The target is general stress protein 14, a bacterial protein, and the binder is a nanobody.

Target sequence: MSTLILVFHPHLKDGSRVNACLLAELAAQGEDNIIVRDEYAEYPNFSVNADTEHELLEAADRVILQFPFYWYSSPALLKEWEDEVITAGWAYAGAHALKGKELKLVVTTGSDAAKYRKDGEYSHTMEELLSPFEVVAYKVGMNYAEPFLVQGTATIGDAELNQAAADYVSAILD

Starting nanobody: DVQLVESGGGLVQPGGSLRLSCAASESLSNILMMAWYRQGPGEQRELVAVITSGGIIRYADSVKGRFTISRDNAKNMVYLLMSNLRPEDTAVYYCNRNMQPPWGQGTQVTVSS

The predicted pose of the binder on its target:
């Protein structure tokens, strides 16, 4: 199974302790069927190249969108990527390039899980807030997998982060 | 496309040291993860070490304490300093970015008395 991990973190190289740790732990497993791509490094000016992204997506059996939660959604480049890449004539409307592929989200939130409850401060669950991605998967014929979440990252300690990285590897490798 | 060229391999006696080099065609700060892999005779390729652009480092258990991965941003170089080499370290060593193909030609390390 070939896996494509598209990372949408604007500060991955020098500002993302958690996402960088997850990816380093995965890399240490030595799997040769996983491609990791830093989309903010590839498109610092938001000029997404659909042909390049299509080639990568077509080759993958599994697509993972990995991103920090910004304003109860994704960072802006992920939306631009969707608009430019998931297009009529390729993904839908007479075509089905993504059909049968898996879509999995890996999402980190600074706030802890308790805030993302009906009775919590944000009054909405992560499932609710991520549901637009589930609709995208349905529309293009992808199999939507349970998201992998790392929450409370603003205060996460080293031991908890190491466990999250181990859990992440297990979730990616099955 | 980023091009990676490995060098520094050779024949060395057990207990010896070598430093492998990987020259990158673009800035290392634009490359999320750099890694060294190795493939021994008749074996599958295995990870040796990984370093992220932010300085997070991971090693395979078999090389911990003996090998050191590092980078020099001014020269766009990634290094693998191998010390206390053993015959089982004999392999072709490959530099790689972001766990992506293609793989280069690698550099041969042979540890033999």
């Amino acid at each position: 199974m070939s896996t494509l991990i598209l990372v949408f973190h604007p500060h991955l190289k020098d500002g993302s302790r958690v996402n960088a740790c997850l990816l380093a732990e995965l890399a240490a497993q030595g799997e040769d069927n996983i491609i990791v791509r830093d989309e903010y490094a590839e498109y610092p000016n938001f000029s997404v190249n659909a042909d390049t992204e299509h080639e990568l997506l077509e080759a993958a059996d599994r697509v993972i969108l990995q991103f920090p939660f910004y304003w109860y959604s994704s960072p802006a480049l992920l939306k631009e990527w969707e608009d430019e890449v998931i297009t009529a004539g390729w993904a839908y409307a007479g075509a089905h390039a993504l059909k049968g592929k898996e879509l999995k989200l890996v999402v980190t939130t600074g706030s802890d899980a308790a805030k993302y409850r009906k009775d919590g401060e944000y009054s909405h669950t992560m499932e609710e807030l991520l549901s637009p991605f589930e609709v995208v998967a349905y529309k293009v014929g992808m199999n939507y997998a349970e998201p992998f979440l790392v929450q409370g990252t603003a205060t996460i300690g080293d031991a908890e982060l190491n466990q999250a990285a181990a859990d992440y590897v297990s979730a990616i490798l099955d | 496309d980023v091009q990676l060229v490995e060098s520094g391999g050779g024949l060395v006696q057990p207990g010896g040291s070598l430093r492998l080099s990987c020259a990158a065609s673009e800035s290392l700060s634009n490359i999320l993860m750099m890694a060294w892999y190795r493939q021994g005779p008749g074996e599958q390729r295995e990870l040796v070490a990984v370093i992220t652009s932010g300085g997070i480092i991971r090693y395979a258990d078999s090389v911990k304490g003996r090998f050191t991965i590092s980078r020099d941003n001014a020269k766009n170089m990634v290094y693998l300093l191998m010390s206390n080499l053993r015959p089982e370290d004999t392999a072709v060593y490959y530099c790689n970015r972001n766990m992506q193909p293609p793989w280069g030609q690698g550099t041969q390390v042979t540890v033999s008395s």

The site on the target includes a loop carrying Leu12 and Lys13, a helix face running from Ala20 to Ala28, and a strand containing Ile34 to Val36. Residues are numbered sequentially along each chain, with no antibody scheme. Every structure and outcome here reflects a prediction model's view, with nothing measured in a lab. Each mutant carries swaps in the nanobody and is compared with the incumbent, the best design so far, which stays unless beaten.

How do Ile56 to His and Met99 to Leu affect binding? Very negatively, the model predicts. Ile56 in CDR2 originally rests on the target's Ala20 and Cys21, and Met99 in CDR3 on its Ala27 and Ile34. The mutant has no reliable pose, but a polar ring and a branched side chain may fit these nonpolar spots poorly.

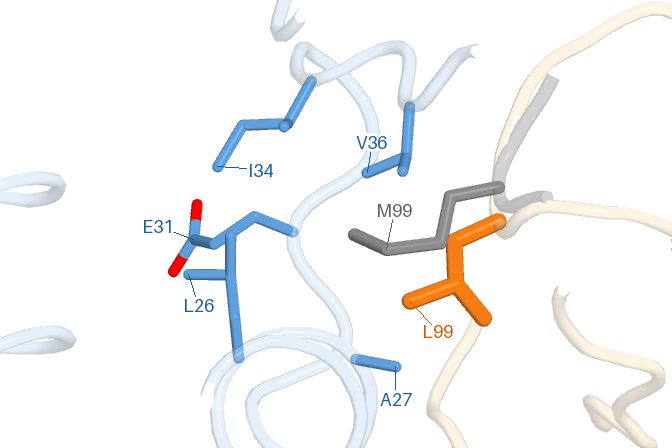
Met99 to Leu, laid onto the earlier pose near the target's Ala27 and Ile34, with the old side chain gray, the new one orange and target residues blue. Here and below, any dashes link polar atoms that lie close in one sampled model; the text counts only contacts that most of the models share.

Do Leu32 to Lys, Gly54 to Ala and Ile56 to Val hurt binding? Yes, the predicted loss is large. Leu32 in CDR1 normally meets the target's Leu12, and Gly54 in CDR2 makes a backbone hydrogen bond with its Lys13. No dependable pose emerges. Charge beside a leucine could be costly, as could shortening Ile56.

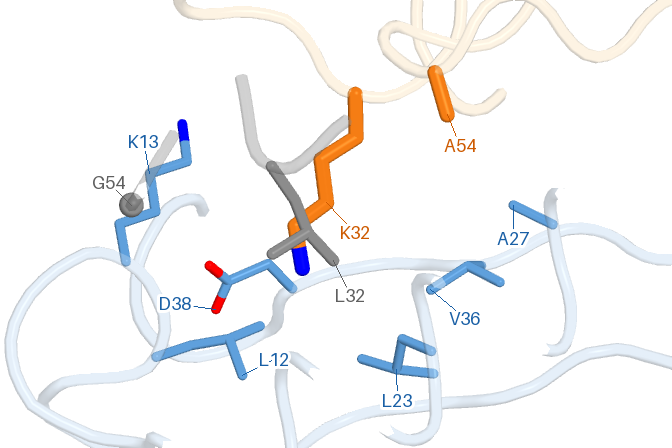
Leu32 to Lys and Gly54 to Ala near the target's Leu12 and Lys13.

Is a mutant with Leu32 to Tyr, Ile56 to Arg and Asn98 to Gly worth making for tighter binding? No, it is predicted to bind far worse. Two hydrophobic contacts are altered, along with a CDR3 residue that only grazes the target's Val36. With the placement uncertain, contacts cannot identify a culprit.

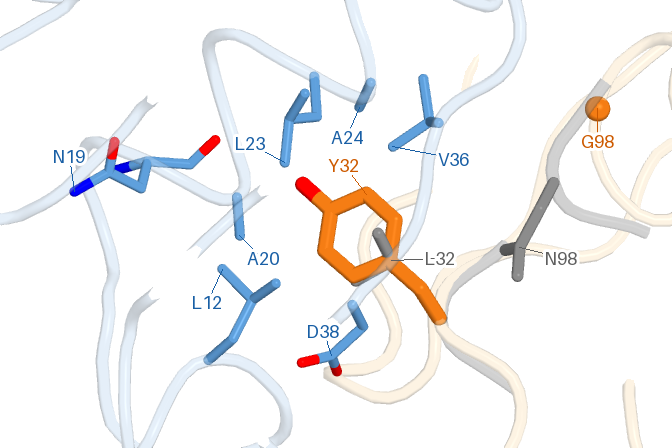
Leu32 to Tyr and Asn98 to Gly, laid onto the earlier pose near the target's Leu12, Val36 and Asp38.

What is the impact of Ser53 to Gly, Ile56 to Phe and Gln100 to Arg? Strongly negative, by prediction. In the incumbent, Ser53 hydrogen-bonds to the target's Lys13 backbone and Gln100 leans on its Ile35. The mutant cannot be placed reliably, though glycine's lack of a hydroxyl and extra bulk at 56 are possible causes.

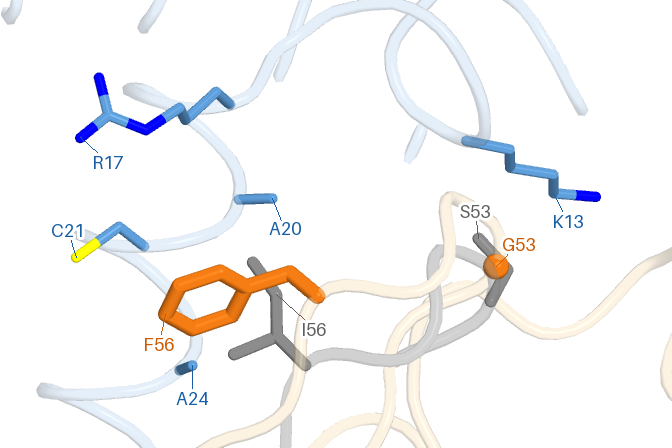
Ile56 to Phe and Ser53 to Gly near the target's Lys13, Ala20 and Cys21.

Do Ser53 to Asn and Gly54 to Asp weaken binding? No, they are predicted to help. The pose shifts, and both positions leave the target's Lys13: Asn53 hydrogen-bonds to its Ser16, while Asp54 lies against its Arg17. Polar side chains plausibly suit this polar stretch, although the nanobody's Leu32 and Met33 lose some hydrophobic contacts. This mutant becomes the incumbent.

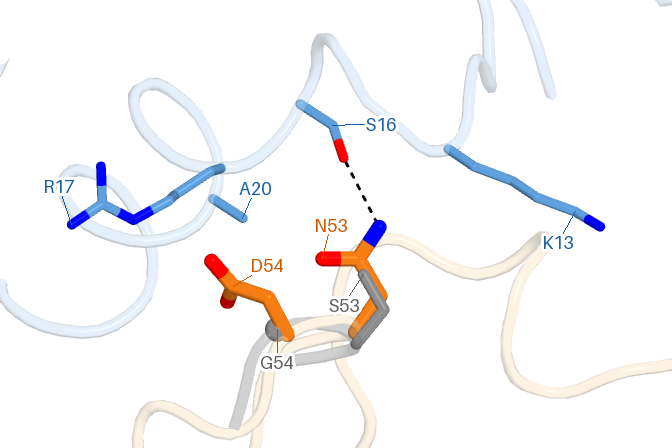
Ser53 to Asn and Gly54 to Asp near the target's Ser16 and Arg17, with the old binder laid onto the new pose.

Are Leu32 to Tyr and Gln100 to Ser worth synthesizing? No, binding is expected to be worse. In the shifted pose Leu32 touches the target only lightly, but Gln100 meets its Arg37 and hydrogen-bonds to its Glu42 and Asp38 backbone. Serine may be too short for those bonds, though no trustworthy pose confirms this.

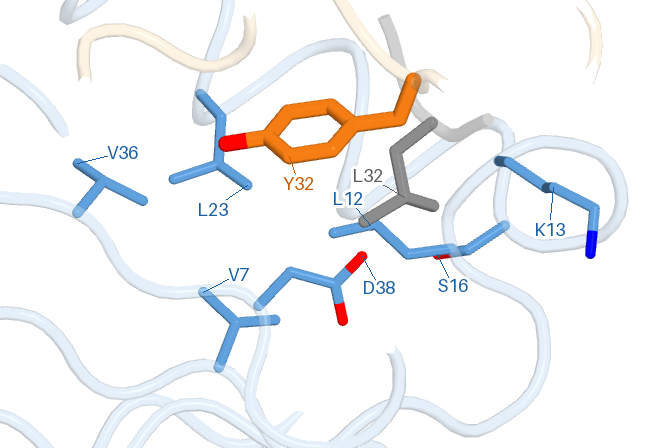
Leu32 to Tyr near the target's Leu12, Leu23 and Asp38.

How would you describe the effect of Leu32 to Tyr, Arg58 to Lys and Asn98 to Leu? Most likely very negative in the model. Arg58 in CDR2 pairs with the target's Glu25, and Asn98 now hydrogen-bonds to its Asp38. The mutant's pose is unresolved, but a leucine side chain cannot supply that hydrogen bond.

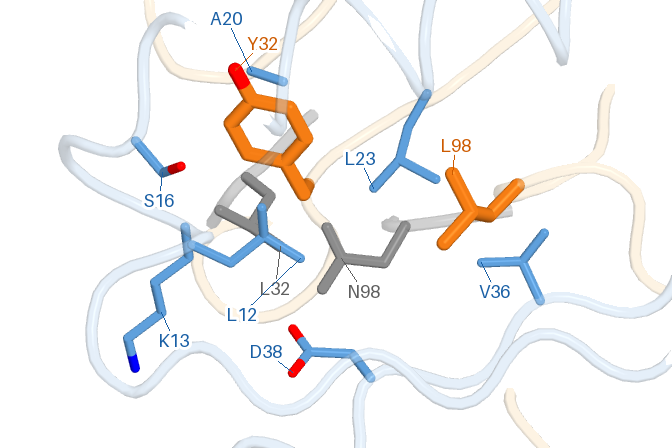
Leu32 to Tyr and Asn98 to Leu near the target's Leu23, Val36 and Asp38.

Do Arg58 to His and Arg97 to Lys harm binding? Yes, severely, according to the prediction. Arg97 in CDR3 only brushes the target, whereas Arg58 has the Glu25 salt bridge and a hydrogen bond to the target's Asn162. No convincing pose results. Histidine, shorter and mostly neutral, is probably a poor partner for that glutamate.

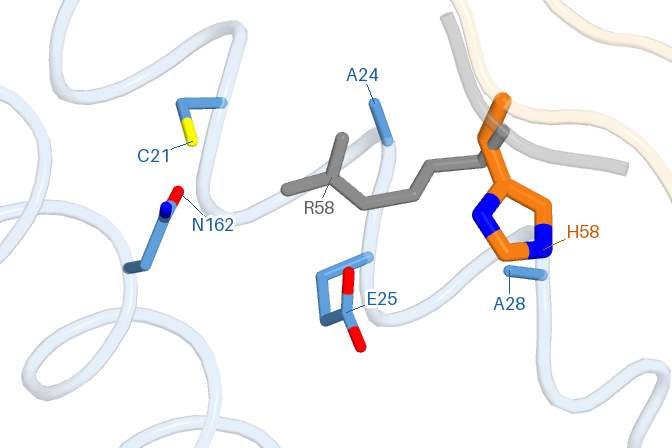
Arg58 to His near the target's Glu25 and Asn162.

Should we make Val50 to Asn, Asp54 to Glu and Ile56 to Arg? No, the model expects weaker binding. These CDR2 positions contact the target's Ala24, Arg17 and Cys21, respectively. The mutant's placement is unclear, but polar groups at 50 and 56 may suit the nonpolar helix face badly.

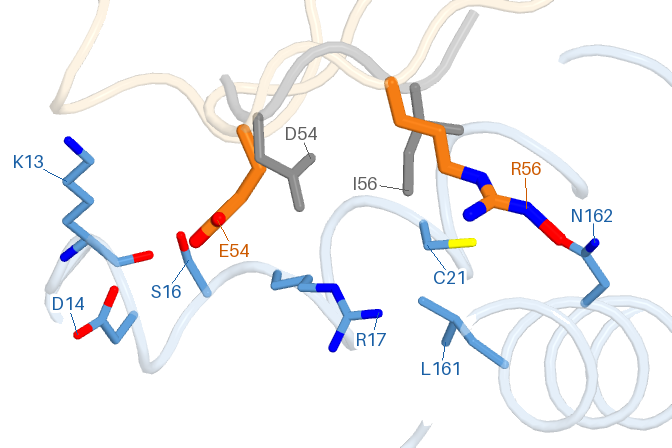
Ile56 to Arg and Asp54 to Glu near the target's Arg17 and Cys21.

What do Arg58 to Lys and Asn98 to Asp do to binding? The predicted effect is negative. The pose shifts, with Lys58 keeping the salt bridge to the target's Glu25 but losing the bond to its Asn162. Asp98 gives up the hydrogen bond to the target's Asp38, perhaps because the two acids repel.

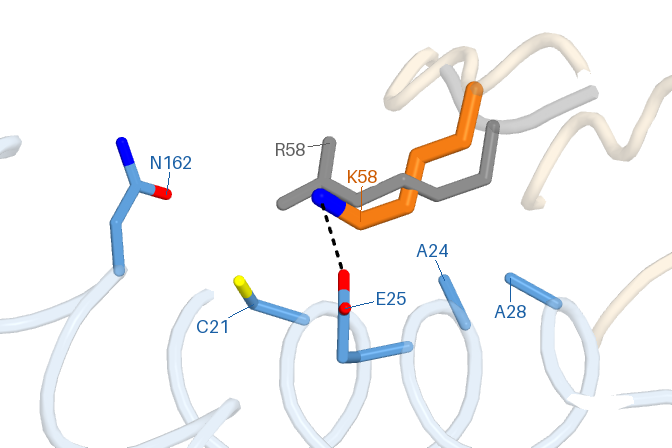
Arg58 to Lys near the target's Ala24, Glu25 and Ala28.

Do Ser29 to Arg, Leu32 to Phe and Arg58 to Lys hurt binding? No, predicted binding improves. Where leucine made glancing contact, Phe32 settles against the target's Leu12, Ala20 and Leu23. Arg29 in CDR1, previously out of contact, just reaches the target's Lys13, and Lys58 retains the salt bridge. Better hydrophobic filling by the ring is a plausible explanation, though no mutant isolates it. All three swaps enter the incumbent.

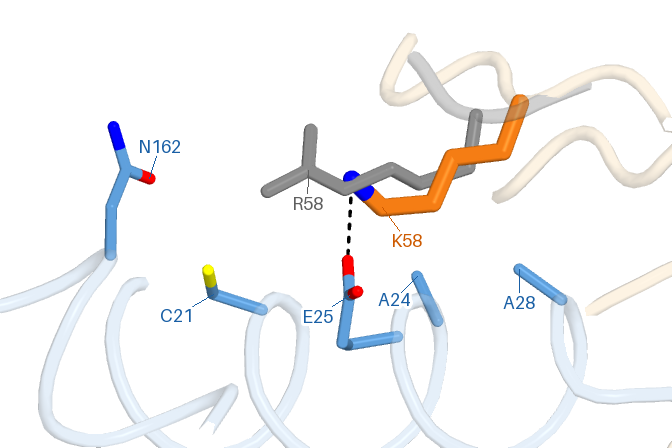
Arg58 to Lys beside the target's Ala24, Glu25 and Ala28.

Is Thr52 to Val with Ile57 to Thr and Pro101 to Gly worth making? No, it is predicted to bind less well. Val52 in CDR2 covers the target's Ala20 and Ala24, where threonine only skimmed Ala24. Gly101 in CDR3 loses proline's contact with the target's Ile35, and position 57 has no steady contact either way. These mixed changes do not clearly explain the decline.

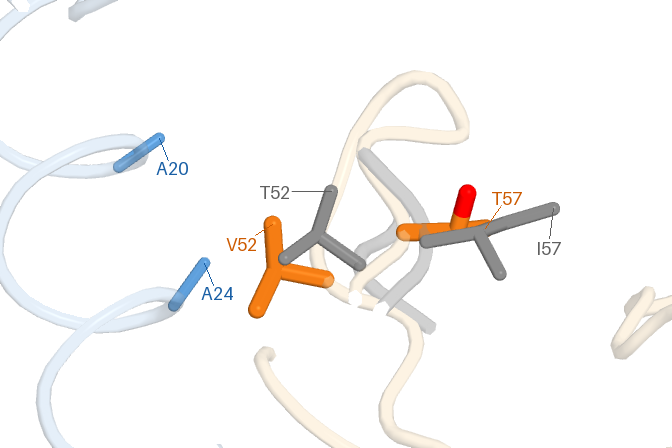
Thr52 to Val and Ile57 to Thr, with the target's Ala20 and Ala24.

What is the impact of Thr52 to Val, Gly55 to Asp and Pro101 to Gly? Strongly positive, the model predicts. Val52 again covers the two alanines, and Gly101 again releases the target's Ile35. Asp55 has no lasting contact, but nearby Asp54 gains a salt bridge to the target's Lys13, despite approaching its Asp14, and Asn53 moves its hydrogen bond to that Asp14's backbone. This mutant differs from the previous one only at 55 and 57, so Asp55, the retained Ile57 or both may help by shaping CDR2. It becomes the incumbent.

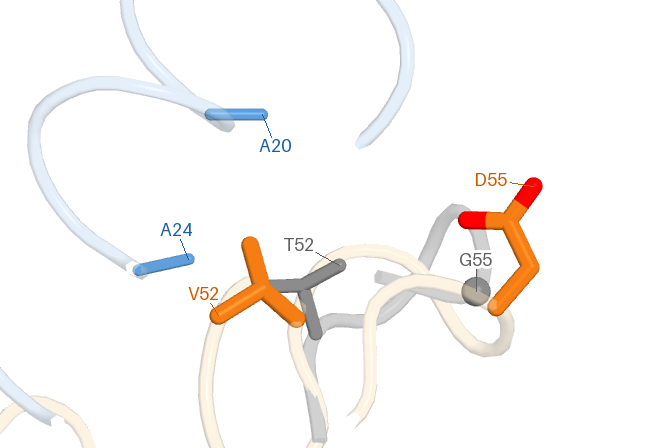
Thr52 to Val and Gly55 to Asp, with the target's Ala20 and Ala24.

Do Asn30 to Asp and Asn53 to Gly impair binding? Yes, the computed drop is large. Gly53 loses the hydrogen bond to the target's Asp14 and hardly reaches its Lys13, suggesting that asparagine anchors this loop. Asp30 in CDR1 also loses its faint contacts, which included the target's acidic Asp38.

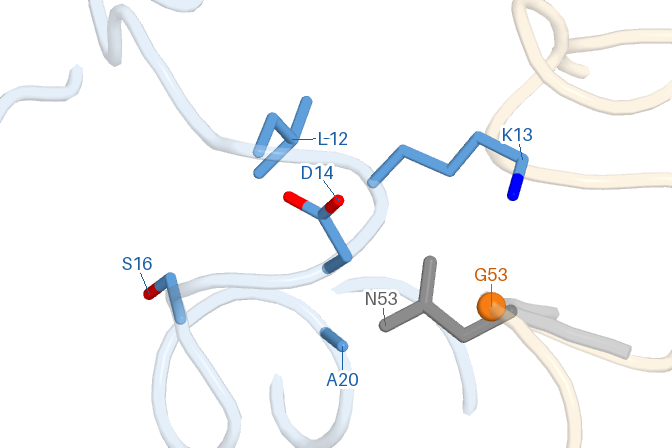
Asn53 to Gly near the target's Lys13 and Asp14.

Are Arg29 to Ser and Asn53 to Ser worth synthesizing? No, predicted binding is much weaker. Ser29 gains a hydrogen bond with the target's Lys13, but Ser53 loses steady contact and Val52 leaves both alanines. Serine may be too short to hold CDR2 in this arrangement.

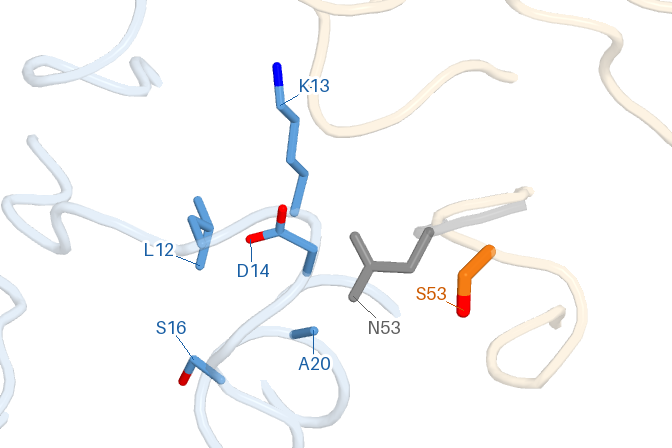
Asn53 to Ser near the target's Lys13, Asp14 and Ser16.

How do Asn53 to Arg, Asp54 to Ile and Ile56 to Tyr change binding? The prediction is sharply negative. Arg53 trades the target's Lys13 and Asp14 for its Leu12 and a salt bridge with its Asp38. Tyr56 extends from the target's Ala20 to Cys21 and Ala24, while Ile54 forfeits the Lys13 salt bridge. The new contacts apparently cannot replace the old grip on the loop.

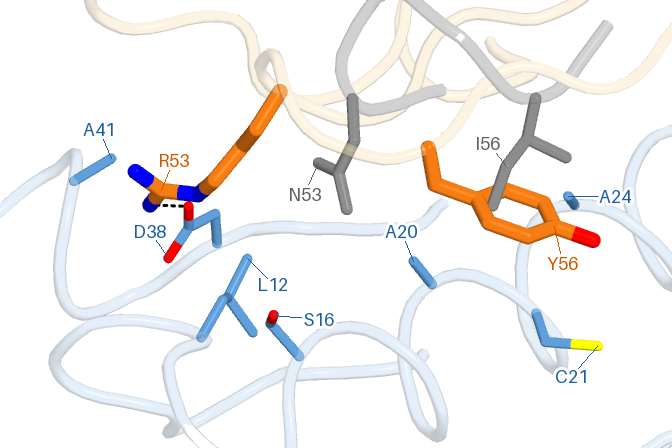
Asn53 to Arg and Ile56 to Tyr near the target's Leu12, Ala20, Cys21 and Asp38.

Do Arg29 to Lys, Ile31 to Arg and Ile56 to Phe hurt binding? Yes, badly, in the model. Lys29 drifts from the target's Lys13 toward its Ala41, Arg31 leaves Lys13 to pair with its Glu42, and Phe56 spreads over the helix. Meanwhile Asn53 switches its hydrogen bond from the target's Asp14 to Leu12. As with tyrosine, a ring at 56 may displace its neighbours.

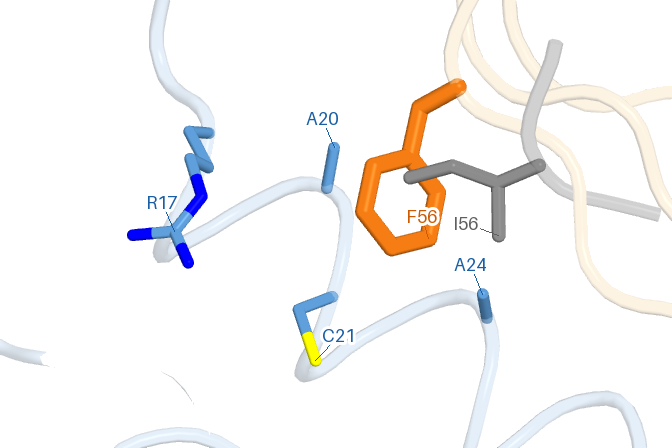
Ile56 to Phe near the target's Ala20, Cys21 and Ala24.

Is a mutant with Asn30 to Thr, Phe32 to Leu and Arg97 to Ala worth making? No, it is expected to bind far worse. Leu32 keeps the target's Leu12 and Asp38 but loses its Lys13, Leu23 and Val36. Ala97 removes the incumbent's salt bridge to the target's Glu42, while Thr30 remains peripheral. Lost packing and lost charge pairing could both contribute.

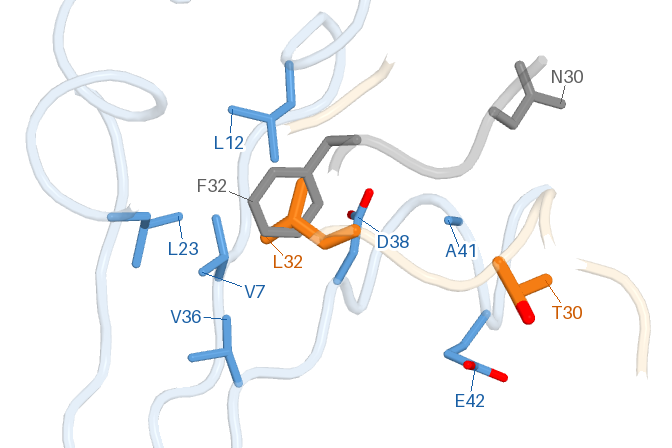
Phe32 to Leu and Asn30 to Thr near the target's Leu23, Val36 and Glu42.

The best design is therefore the incumbent carrying Arg29, Phe32, Val52, Asn53, Asp54, Asp55, Lys58 and Gly101. It has a confidently modelled interface and is predicted to bind far better than the start.

Final nanobody: DVQLVESGGGLVQPGGSLRLSCAASESLRNIFMMAWYRQGPGEQRELVAVIVNDDIIKYADSVKGRFTISRDNAKNMVYLLMSNLRPEDTAVYYCNRNMQGPWGQGTQVTVSS

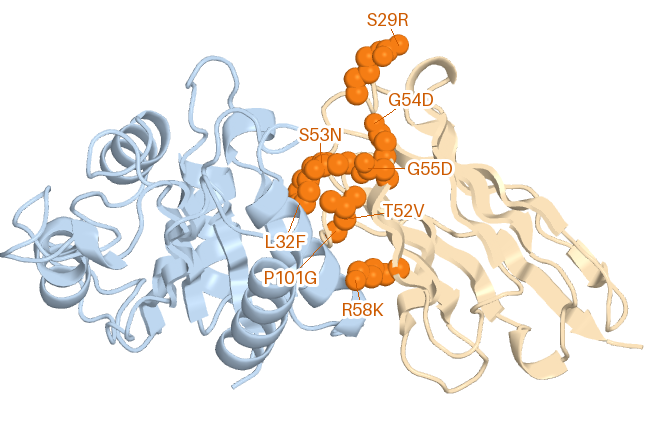
The whole final complex, with the target pale blue, the binder pale orange and side chains that differ from the start as orange spheres.

For this target, the predictions favor a hydrophobic centre with polar anchors around it. The binder's Phe32 fills the patch formed by the target's Leu12, Leu23 and Val36. Its Met33, Leu47, Val50, Val52 and Ile56 cover the alanine-rich helix face, and Met99 links that helix to the strand. At the edges, the favored binder has Asn53 bonding to the target's Asp14 backbone, Asp54 pairing with its Lys13, a long positive side chain at 58 for its Glu25, and Arg97 for its Glu42. Asn98 adds a backbone bond to the target's Val36, and Asp55 with Ile57 is favored despite making no steady contact.

The predictions argue against lysine or tyrosine at 32, a shorter or much longer side chain at 53, rings or charge at 56, histidine at 58, and aspartate or leucine at 98. Because every mutant combines swaps, these single-position preferences remain inferences.